Researcher: The target is a cytochrome c from Alphaproteobacteria, one of a family of heme proteins known for carrying electrons. We have a 93-residue minibinder for it.

Target sequence: MTAVERGAYLVTLGGCADCHTPGHFLGRPDATRHLGGSDVGFEIPSLGVFYGPNITPDDDTGIGSWSEAEIVTALQTGFRPDGRGLAPVMPWRAFAQLTPEDARAIAAYLKHVPAVKNKVPGPLGPGEQAPAFVMRIVPPTAPP

Starting binder: MISEKVAKLISKVLSKKYGLSYDELLSKIEEKRDKSVINIGLEDEIVYDSLGENVPIVAIVSFEDEYIVGVRRKDGNPVLKIRPDDEVEDLVN

Predicted structure:
């Protein structure tokens, strides 16, 4: 099994497409934009709204300009190359448990997926209006 | 994976550039130097995320001859790329 093939398997097992592919949270993932960024954001109270970014190798809207080392760093530590931290809903703490070989396999795969040109919104601060669907955690009796 | 030389280099840079404790950094790096990813909490630099979880102040990723070092500060999360032969003076500005 090549690193890219292993990475593809790990990306599937890890559920990366759930948060990084349009349509997943609406029940119909868009295979033509696989890993190309989410169209449903997570609203975290007091912090804002976070859409899963485009993790395809598109240079402008994805991670094409990132090295494999930088991808591993974000995946396992939450540090992006630009110094902006990952949103708390991205489970880098769990991914920190990957072996070096498996983390590198994921990075290799992400460099080989078809590039998708898609700029996801945000992150959005409190009070900013979200331009797409938002997933909110609400109390059991929250008003409409 | 991190040599003693590199552990000291990283610890010196982070101490001089960000005011972090050299001795605590070096000790925690040495404890985990065989790992390719090191996440470090420091006793006097506790940071919590918006969900109340304690997050590491320093992260070090070893990738071949390159070390990616992230530091969580209140005004940003700087990321340094350090090679074993870099000079402390060049990395701290």
């Amino acid at each position: 099994m090549t690193a890219v093939e292993r990475g593809a398997y790990l990306v599937t097992l890890g559920g990366c497409a759930d948060c990084h592919t349009p349509g997943h949270f609406l029940g119909r993932p868009d295979a033509t934009r696989h890993l190309g960024g989410s169209d449903v954001g997570f609203e975290i109270p007091s912090l804002g709204v976070f859409y899963g970014p485009n993790i395809t190798p598109d240079d402008d809207t994805g991670i094409g300009s990132w090295s494999e080392a930088e991808i591993v760093t974000a995946l396992q530590t939450g540090f992006r190359p630009d110094g902006r931290g990952l949103a708390p809903v991205m489970p880098w703490r769990a991914f920190a448990q990957l072996t070096p070989e498996d983390a590198r396999a994921i990075a290799a795969y992400l460099k080989h997926v078809p590039a998708v040109k898609n700029k996801v919104p945000g992150p959005l601060g409190p009070g900013e209006q979200a331009p797409a669907f938002v997933m909110r955690i609400v109390p059991p009796t929250a008003p409409p | 994976m991190i040599s003693e030389k590199v552990a000291k280099l990283i610890s010196k840079v982070l101490s001089k550039k960000y005011g972090l404790s050299y001795d605590e950094l070096l000790s925690k790096i040495e404890e985990k130097r065989d790992k390719s990813v090191i996440n470090i909490g420091l006793e006097d630099e506790i940071v919590y995320d918006s969900l109340g979880e304690n997050v590491p102040i320093v992260a070090i990723v070893s990738f071949e001859d390159e070390y990616i070092v992230g530091v969580r500060r209140k005004d940003g999360n700087p990321v340094l790329k350090i090679r074993p032969d870099d000079e402390v003076e060049d990395l701290v500005n």

Where is the site?

Modeller: The binder's strands and loops lie against the target's helix around Thr73, the following loop bearing Phe79, and helical residues including Trp92, Arg93 and Arg104. Every structure and binding effect we discuss is inferred by computation, not measured.

Researcher: The first candidate is Asn39Phe, in the binder's first strand. The asparagine only grazes the target's Gln76, Thr77, Trp92 and Ala96.

Modeller: It is predicted to bind more tightly and becomes the running best. Phe39 rests against the target's Thr77, Trp92 and Ala96, probably covering nonpolar surface that the small amide leaves open. Binder Phe63 also gains target Val72, while binder Pro56 loses Trp92.

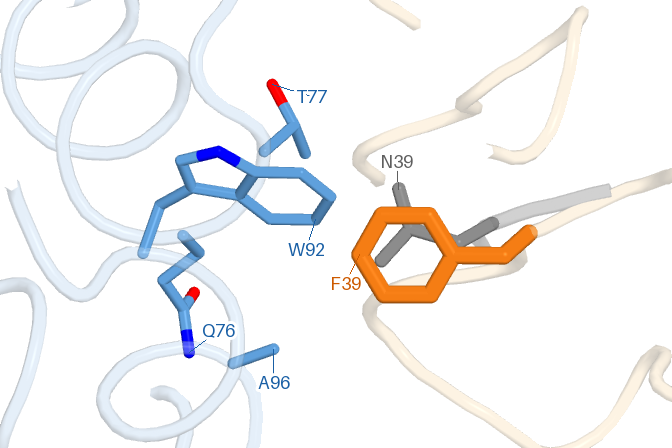
Asn39Phe beside target Gln76, Thr77, Trp92 and Ala96, with the old side chain gray, the new one orange and target residues blue. Throughout, dashed lines are the polar contacts of just the one model drawn; the discussion ignores those that don't recur across predictions.

Researcher: What about Val71Leu, in the third strand? The valine just brushes target Phe79.

Modeller: That is expected to hurt badly, so Val71 stays. No reliable bound arrangement emerges, leaving the cause uncertain. Leucine may fit the strand less well than beta-branched valine.

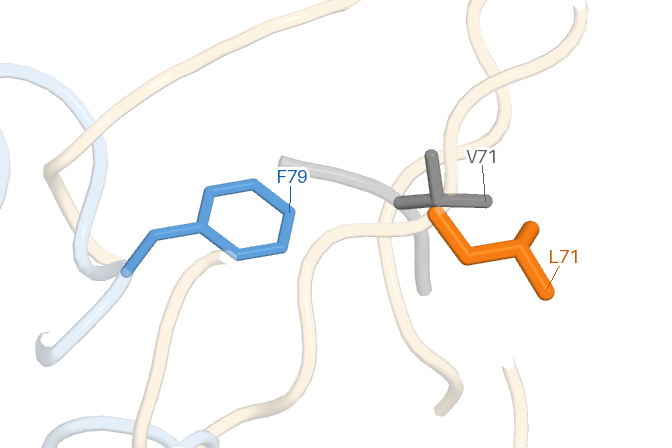
Val71Leu laid onto the earlier design's pose, near target Phe79.

Researcher: Next is Phe39Thr + Arg72Asp. Phe39 covers the target's Thr77, Trp92 and Ala96. The binder's loop residue Arg72 hydrogen-bonds to the Thr77 backbone and leans on Phe79.

Modeller: The pair is predicted to bind far more weakly and is dropped. Its placement is uncertain, but threonine offers less nonpolar surface, and aspartate lacks arginine's reach and hydrogen-bond donors. Either could be responsible.

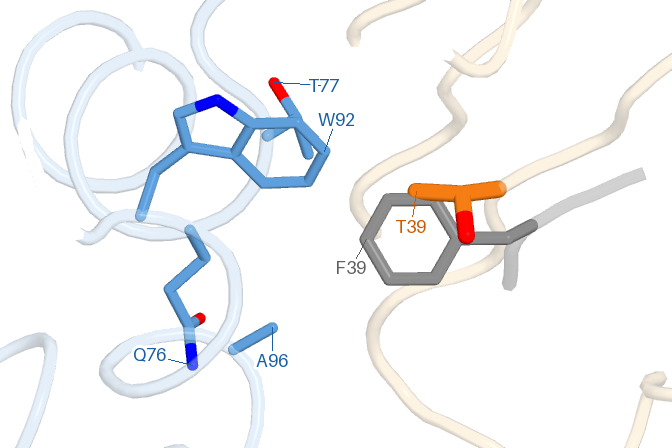
Phe39Thr with target Gln76, Thr77, Trp92 and Ala96.

Researcher: And Glu43Lys + Phe63Tyr? Glu43, in a loop, has no lasting target contact. Phe63, in the second strand, meets the target's Glu68, Ala69, Val72 and Arg104.

Modeller: These are expected to help, and both join the running best. Tyr63 keeps a ring against Glu68, Ala69 and Arg104 and adds a hydrogen bond to Glu68. That bond is a plausible reason, though Lys43 could contribute through charge without touching the target.

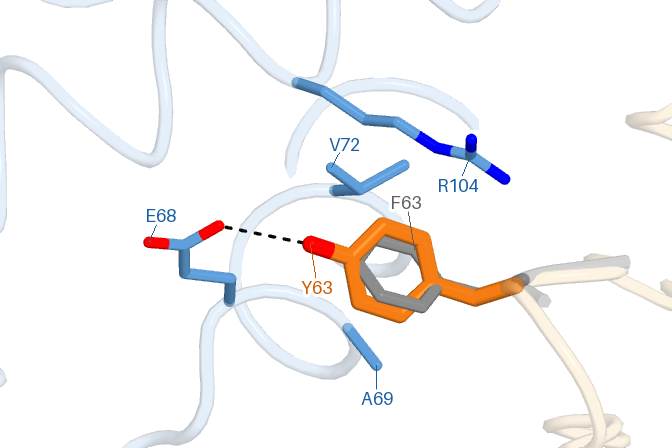
Phe63Tyr among target Glu68, Ala69, Val72 and Arg104.

Researcher: Consider Ser50Pro + Ile57Pro + Pro78Gly. In the binder's loops, Ser50 touches target Leu47 and Ile57 skims Phe79. Pro78, in the fourth strand, also skims Phe79.

Modeller: This candidate is predicted to bind more tightly and is carried forward. Pro50 keeps Leu47, Pro57 makes no lasting contact, and Gly78 remains marginal. Binder Arg72 gains target Trp92, Ile68 gains Glu70 and Val79 gains Gly83, while binder Asn77 loses its backbone-to-backbone bond with Gly83. Altered backbone flexibility may let neighbours settle better, but no single replacement can take credit.

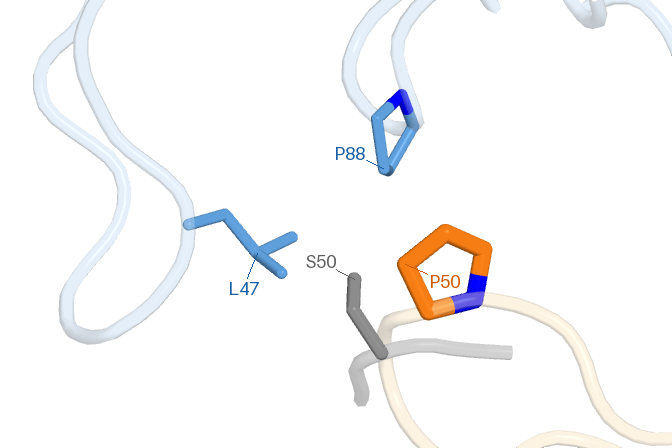
Ser50Pro near target Leu47 and Pro88.

Researcher: How does Ser36Asn + Ala59Gln fare? Loop residue Ser36 touches target Pro100, and Ala59, in the second strand, sits against Thr77 and Phe79.

Modeller: Predicted binding is much weaker, so neither is kept. Both new residues retain those partners, but binder Ser62 loses a backbone hydrogen bond to target Arg104, Arg72 loses Trp92 and Val79 loses Gly83. The bulkier glutamine may wedge the surfaces apart.

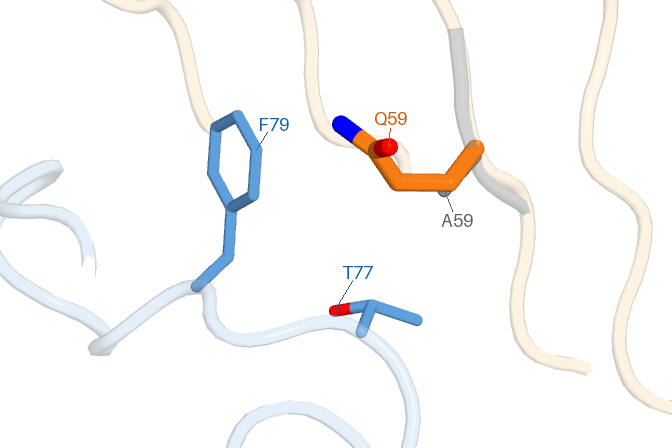
Ala59Gln against target Thr77 and Phe79.

Researcher: Now Met1Asp + Tyr63Glu + Ile68Leu. Met1 makes no stable contact. Tyr63 bonds to target Glu68 and touches Ala69, Val72 and Arg104, while binder Ile68, in the third strand, lies on Ala69, Glu70 and Thr73.

Modeller: The set is expected to hurt severely and is discarded. With no trustworthy docking, I can only suggest a cause: Glu63 removes the ring and could put negative charge beside the target's Glu68.

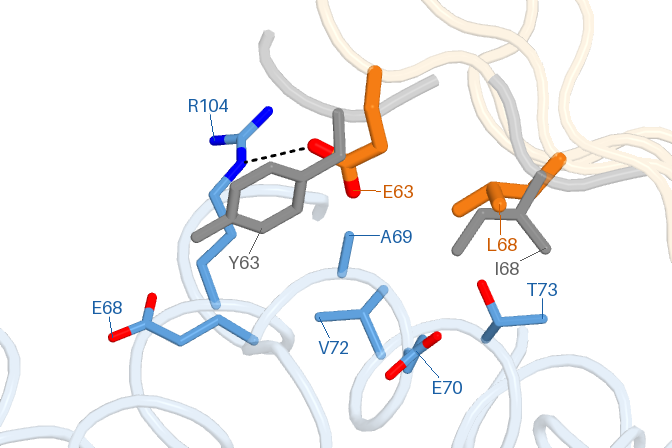
Tyr63Glu and Ile68Leu with target Glu68, Ala69, Glu70, Val72, Thr73 and Arg104.

Researcher: What does Gly41Ala do? This loop glycine has no persistent contact with the target.

Modeller: Predicted binding is essentially unchanged, and the running best stands. Ala41 is also clear of the target, so its methyl group apparently has nothing to engage.

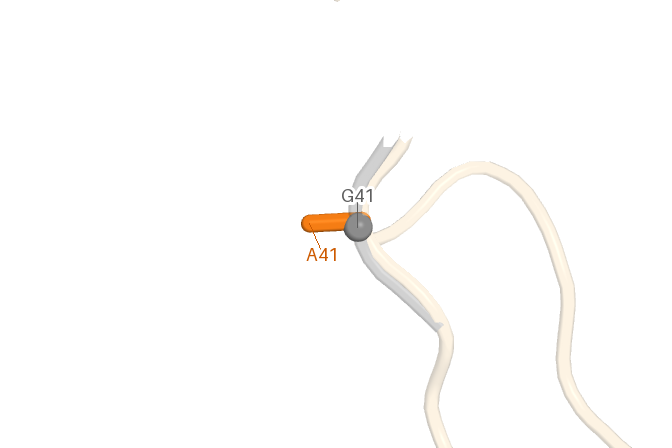
Gly41Ala, with no target residue close enough to draw.

Researcher: Take Glu53Gln + Asn54Ile + Ser62Val. In a loop, Glu53 grazes target Arg93 and Asn54 has no regular partner. Ser62, in the second strand, has the backbone bond to Arg104.

Modeller: Together they are predicted to bind more tightly, giving a new running best. Gln53 and Ile54 only brush Arg93, and Val62 brushes Arg104 without the bond. The contacts don't explain the gain, though valine's preference for strands might matter.

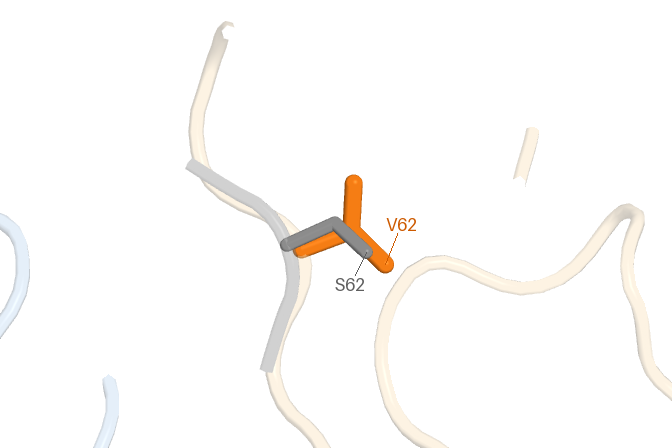
Ser62Val, shown without target residues because none is near enough.

Researcher: Then there is Asp49Thr + Tyr63Thr. Loop residue Asp49 forms a salt bridge with target Arg93, and Tyr63 holds its patch around Glu68.

Modeller: Expect these to hurt a great deal; both are left behind. Thr49 scarcely meets Arg93, and Thr63 only skims Ala69. Threonine apparently substitutes for neither the charge nor the ring's reach, although the losses can't be weighed separately.

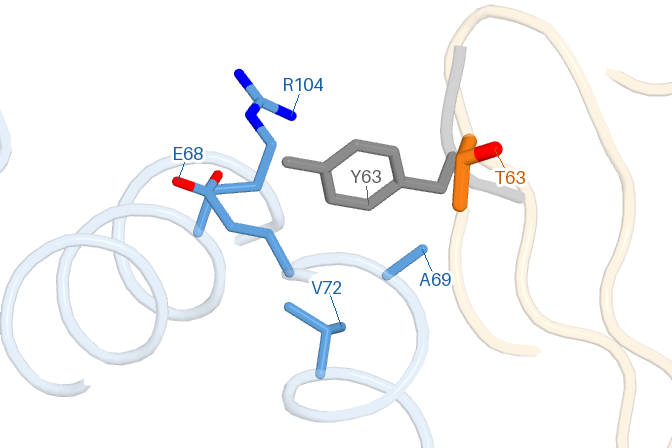
Tyr63Thr facing target Glu68, Ala69, Val72 and Arg104.

Researcher: What of Ser36Glu + Gly70Ala + Arg72Leu? Ser36 touches target Pro100, and Gly70, in the third strand, grazes Phe79. Arg72 bonds to the Thr77 backbone and lies along Phe79 and Trp92.

Modeller: This one is predicted to bind much more weakly and is set aside. Glu36 adds a salt bridge to Arg104 and Ala70 meets Phe79, but Leu72 keeps only Phe79. Binder Ala59 and Val79 both lose that ring. Crowding there, or the missing arginine bond, may outweigh the additions.

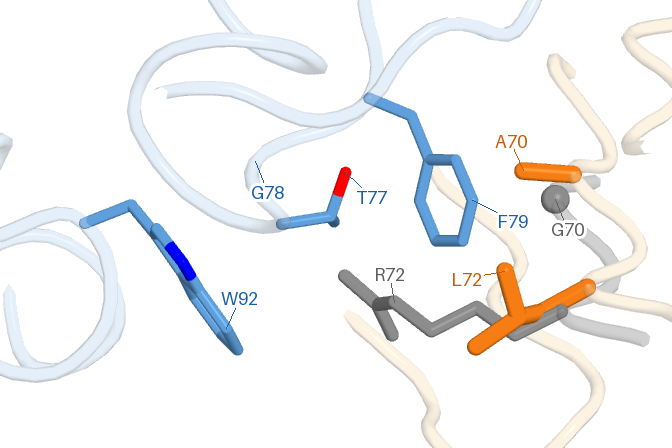
Arg72Leu and Gly70Ala near target Thr77, Gly78, Phe79 and Trp92.

Researcher: Another candidate is Phe39Tyr + Gly70Ser + Gly78His. Phe39 covers the target's Thr77, Trp92 and Ala96, and both glycines lightly touch Phe79.

Modeller: A large loss of binding is predicted, so the running best holds. Tyr39 keeps its partners and bonds to the Gln76 backbone, Ser70 presses on Phe79, and His78 finds no stable contact. Binder Arg72 loses both its Thr77 bond and Trp92. Added bulk may displace it, but the tyrosine can't be judged alone.

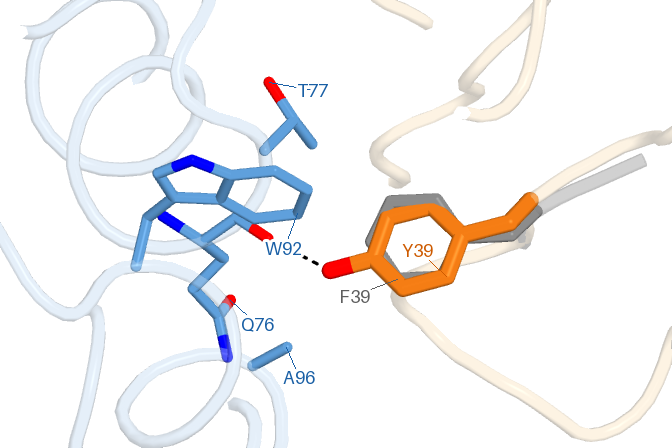
Phe39Tyr alongside target Gln76, Thr77, Trp92 and Ala96.

Researcher: And Val37Pro + Gln53Glu? Val37, in the first strand, contacts target Gln76, while Gln53 skims Arg93.

Modeller: They are expected to make little difference and aren't adopted. Pro37 keeps Gln76 and adds Ala96, but binder Ser36 loses Pro100, perhaps an even trade. Glu53 still only skims Arg93, which suggests its charge matters little.

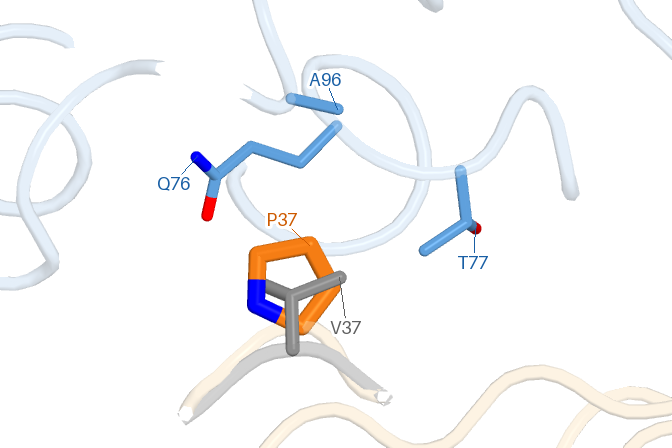
Val37Pro next to target Gln76, Thr77 and Ala96.

Researcher: How about Glu66Ile + Asn77Met + Val79His? Glu66, in the third strand, grazes target Ala69. Loop residue Asn77 and fourth-strand Val79 both touch the target's Phe79 and Gly83, and Asn77 bonds to the Gly83 backbone.

Modeller: The combination is predicted to bind far more weakly and goes no further. Ile66 makes no lasting contact, Met77 lies on Phe79, Arg84 and Gly85 without the bond, and His79 shifts to Pro81. Binder Ile68 also loses Glu70. The smaller originals probably fit this target loop better.

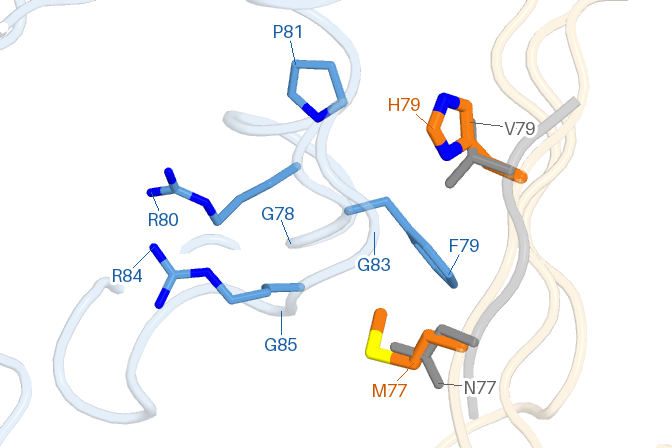
Asn77Met and Val79His along the target loop containing Phe79, Pro81, Gly83, Arg84 and Gly85.

Researcher: Next comes Val61Ile + Glu64Asp + Arg72Asn. Val61, in the second strand, rests on target Thr73, and loop residue Glu64 brushes Arg104. Arg72 engages Thr77, Phe79 and Trp92.

Modeller: That is expected to hurt greatly, and none is retained. Ile61 extends to Val72 and Thr77, and Asp64 makes a salt bridge with Arg104. However, Asn72 touches only Phe79, and binder Asn77 lets go of Gly83. Asparagine may be too short to do arginine's job.

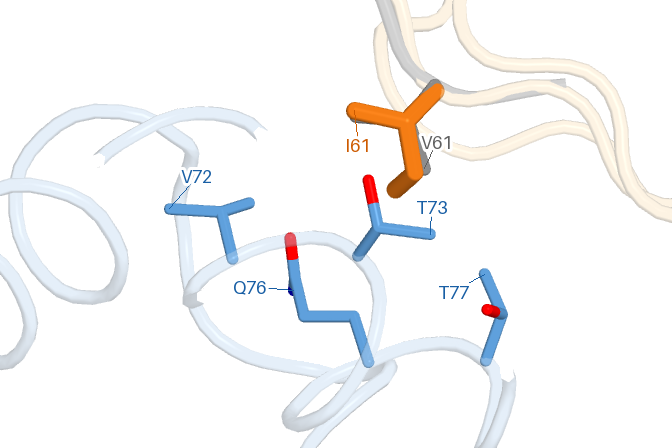
Val61Ile against target Val72, Thr73, Gln76 and Thr77.

Researcher: What happens with Asp49Glu + Gln53Met + Val79Arg? Asp49 pairs with target Arg93, Gln53 grazes it, and Val79 sits against Phe79 and Gly83.

Modeller: Binding is predicted to be much weaker, so the running best remains. Glu49 loses the salt bridge despite keeping the charge, and Arg79 only brushes the target's Glu70, Arg80 and Pro81. Met53 reaches Pro88 and other contacts reshuffle, with binder Val61 losing Thr73 and Tyr63 its Glu68 bond. The longer side chains may shift the whole fit.

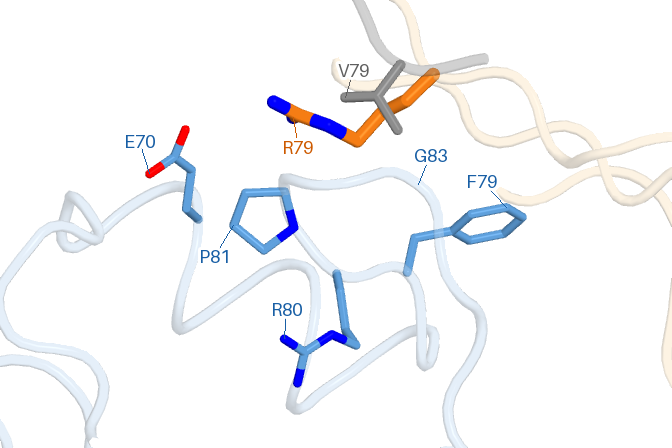
Val79Arg near target Glu70, Phe79, Arg80, Pro81 and Gly83.

Researcher: And Gly41Glu, at the loop glycine that lacks a target partner?

Modeller: Predicted binding stays about level, and Gly41 is kept. Like alanine, glutamate makes no lasting contact, so this position seems to lie outside the interface.

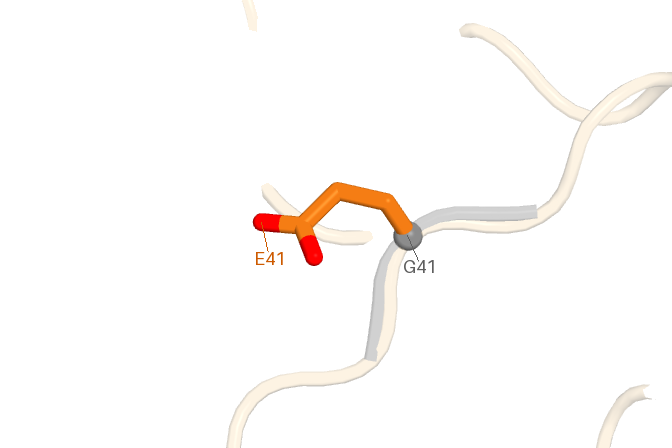
Gly41Glu, with no target residue within drawing range.

Researcher: Which design is best overall?

Modeller: The one carrying Asn39Phe + Glu43Lys + Ser50Pro + Glu53Gln + Asn54Ile + Ile57Pro + Ser62Val + Phe63Tyr + Pro78Gly. It is predicted to bind far more tightly than the start, with a confidently modelled interface.

Final binder: MISEKVAKLISKVLSKKYGLSYDELLSKIEEKRDKSVIFIGLKDEIVYDPLGQIVPPVAIVVYEDEYIVGVRRKDGNGVLKIRPDDEVEDLVN

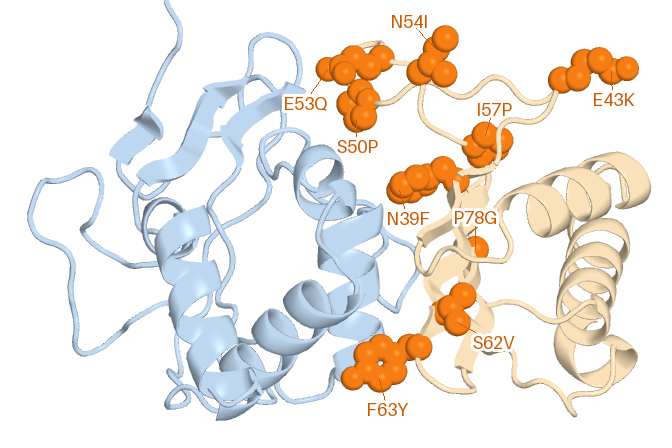
The final complex, with the target pale blue, the binder pale orange and side chains that differ from the start as orange spheres.

Researcher: So what does this target want from a binder?

Modeller: The predictions favor an aromatic ring at binder position 39, over the target's Thr77, Trp92 and Ala96; phenylalanine there is the only gain traced to a single replacement. They also favor Tyr63 bonding to target Glu68, Arg72 reaching the Thr77 backbone and Trp92, and the short acid Asp49 pairing with Arg93.

Around target Phe79, they favor compact binder residues: Ala59, Gly70, Val71, Val79 and Asn77, which bonds to the Gly83 backbone. The binder's Val61 and Ile68 cover the target helix, Lys81 pairs with Glu70, and Pro50 and Leu51 cover Leu47 and Pro88. Binder position 41 appears tolerant.

Most of this rests on grouped replacements, but the predictions argue against shrinking the binder's rings, replacing Arg72 or Asp49, and adding bulk near target Phe79. New salt bridges to target Arg104 don't rescue candidates that give up those central contacts.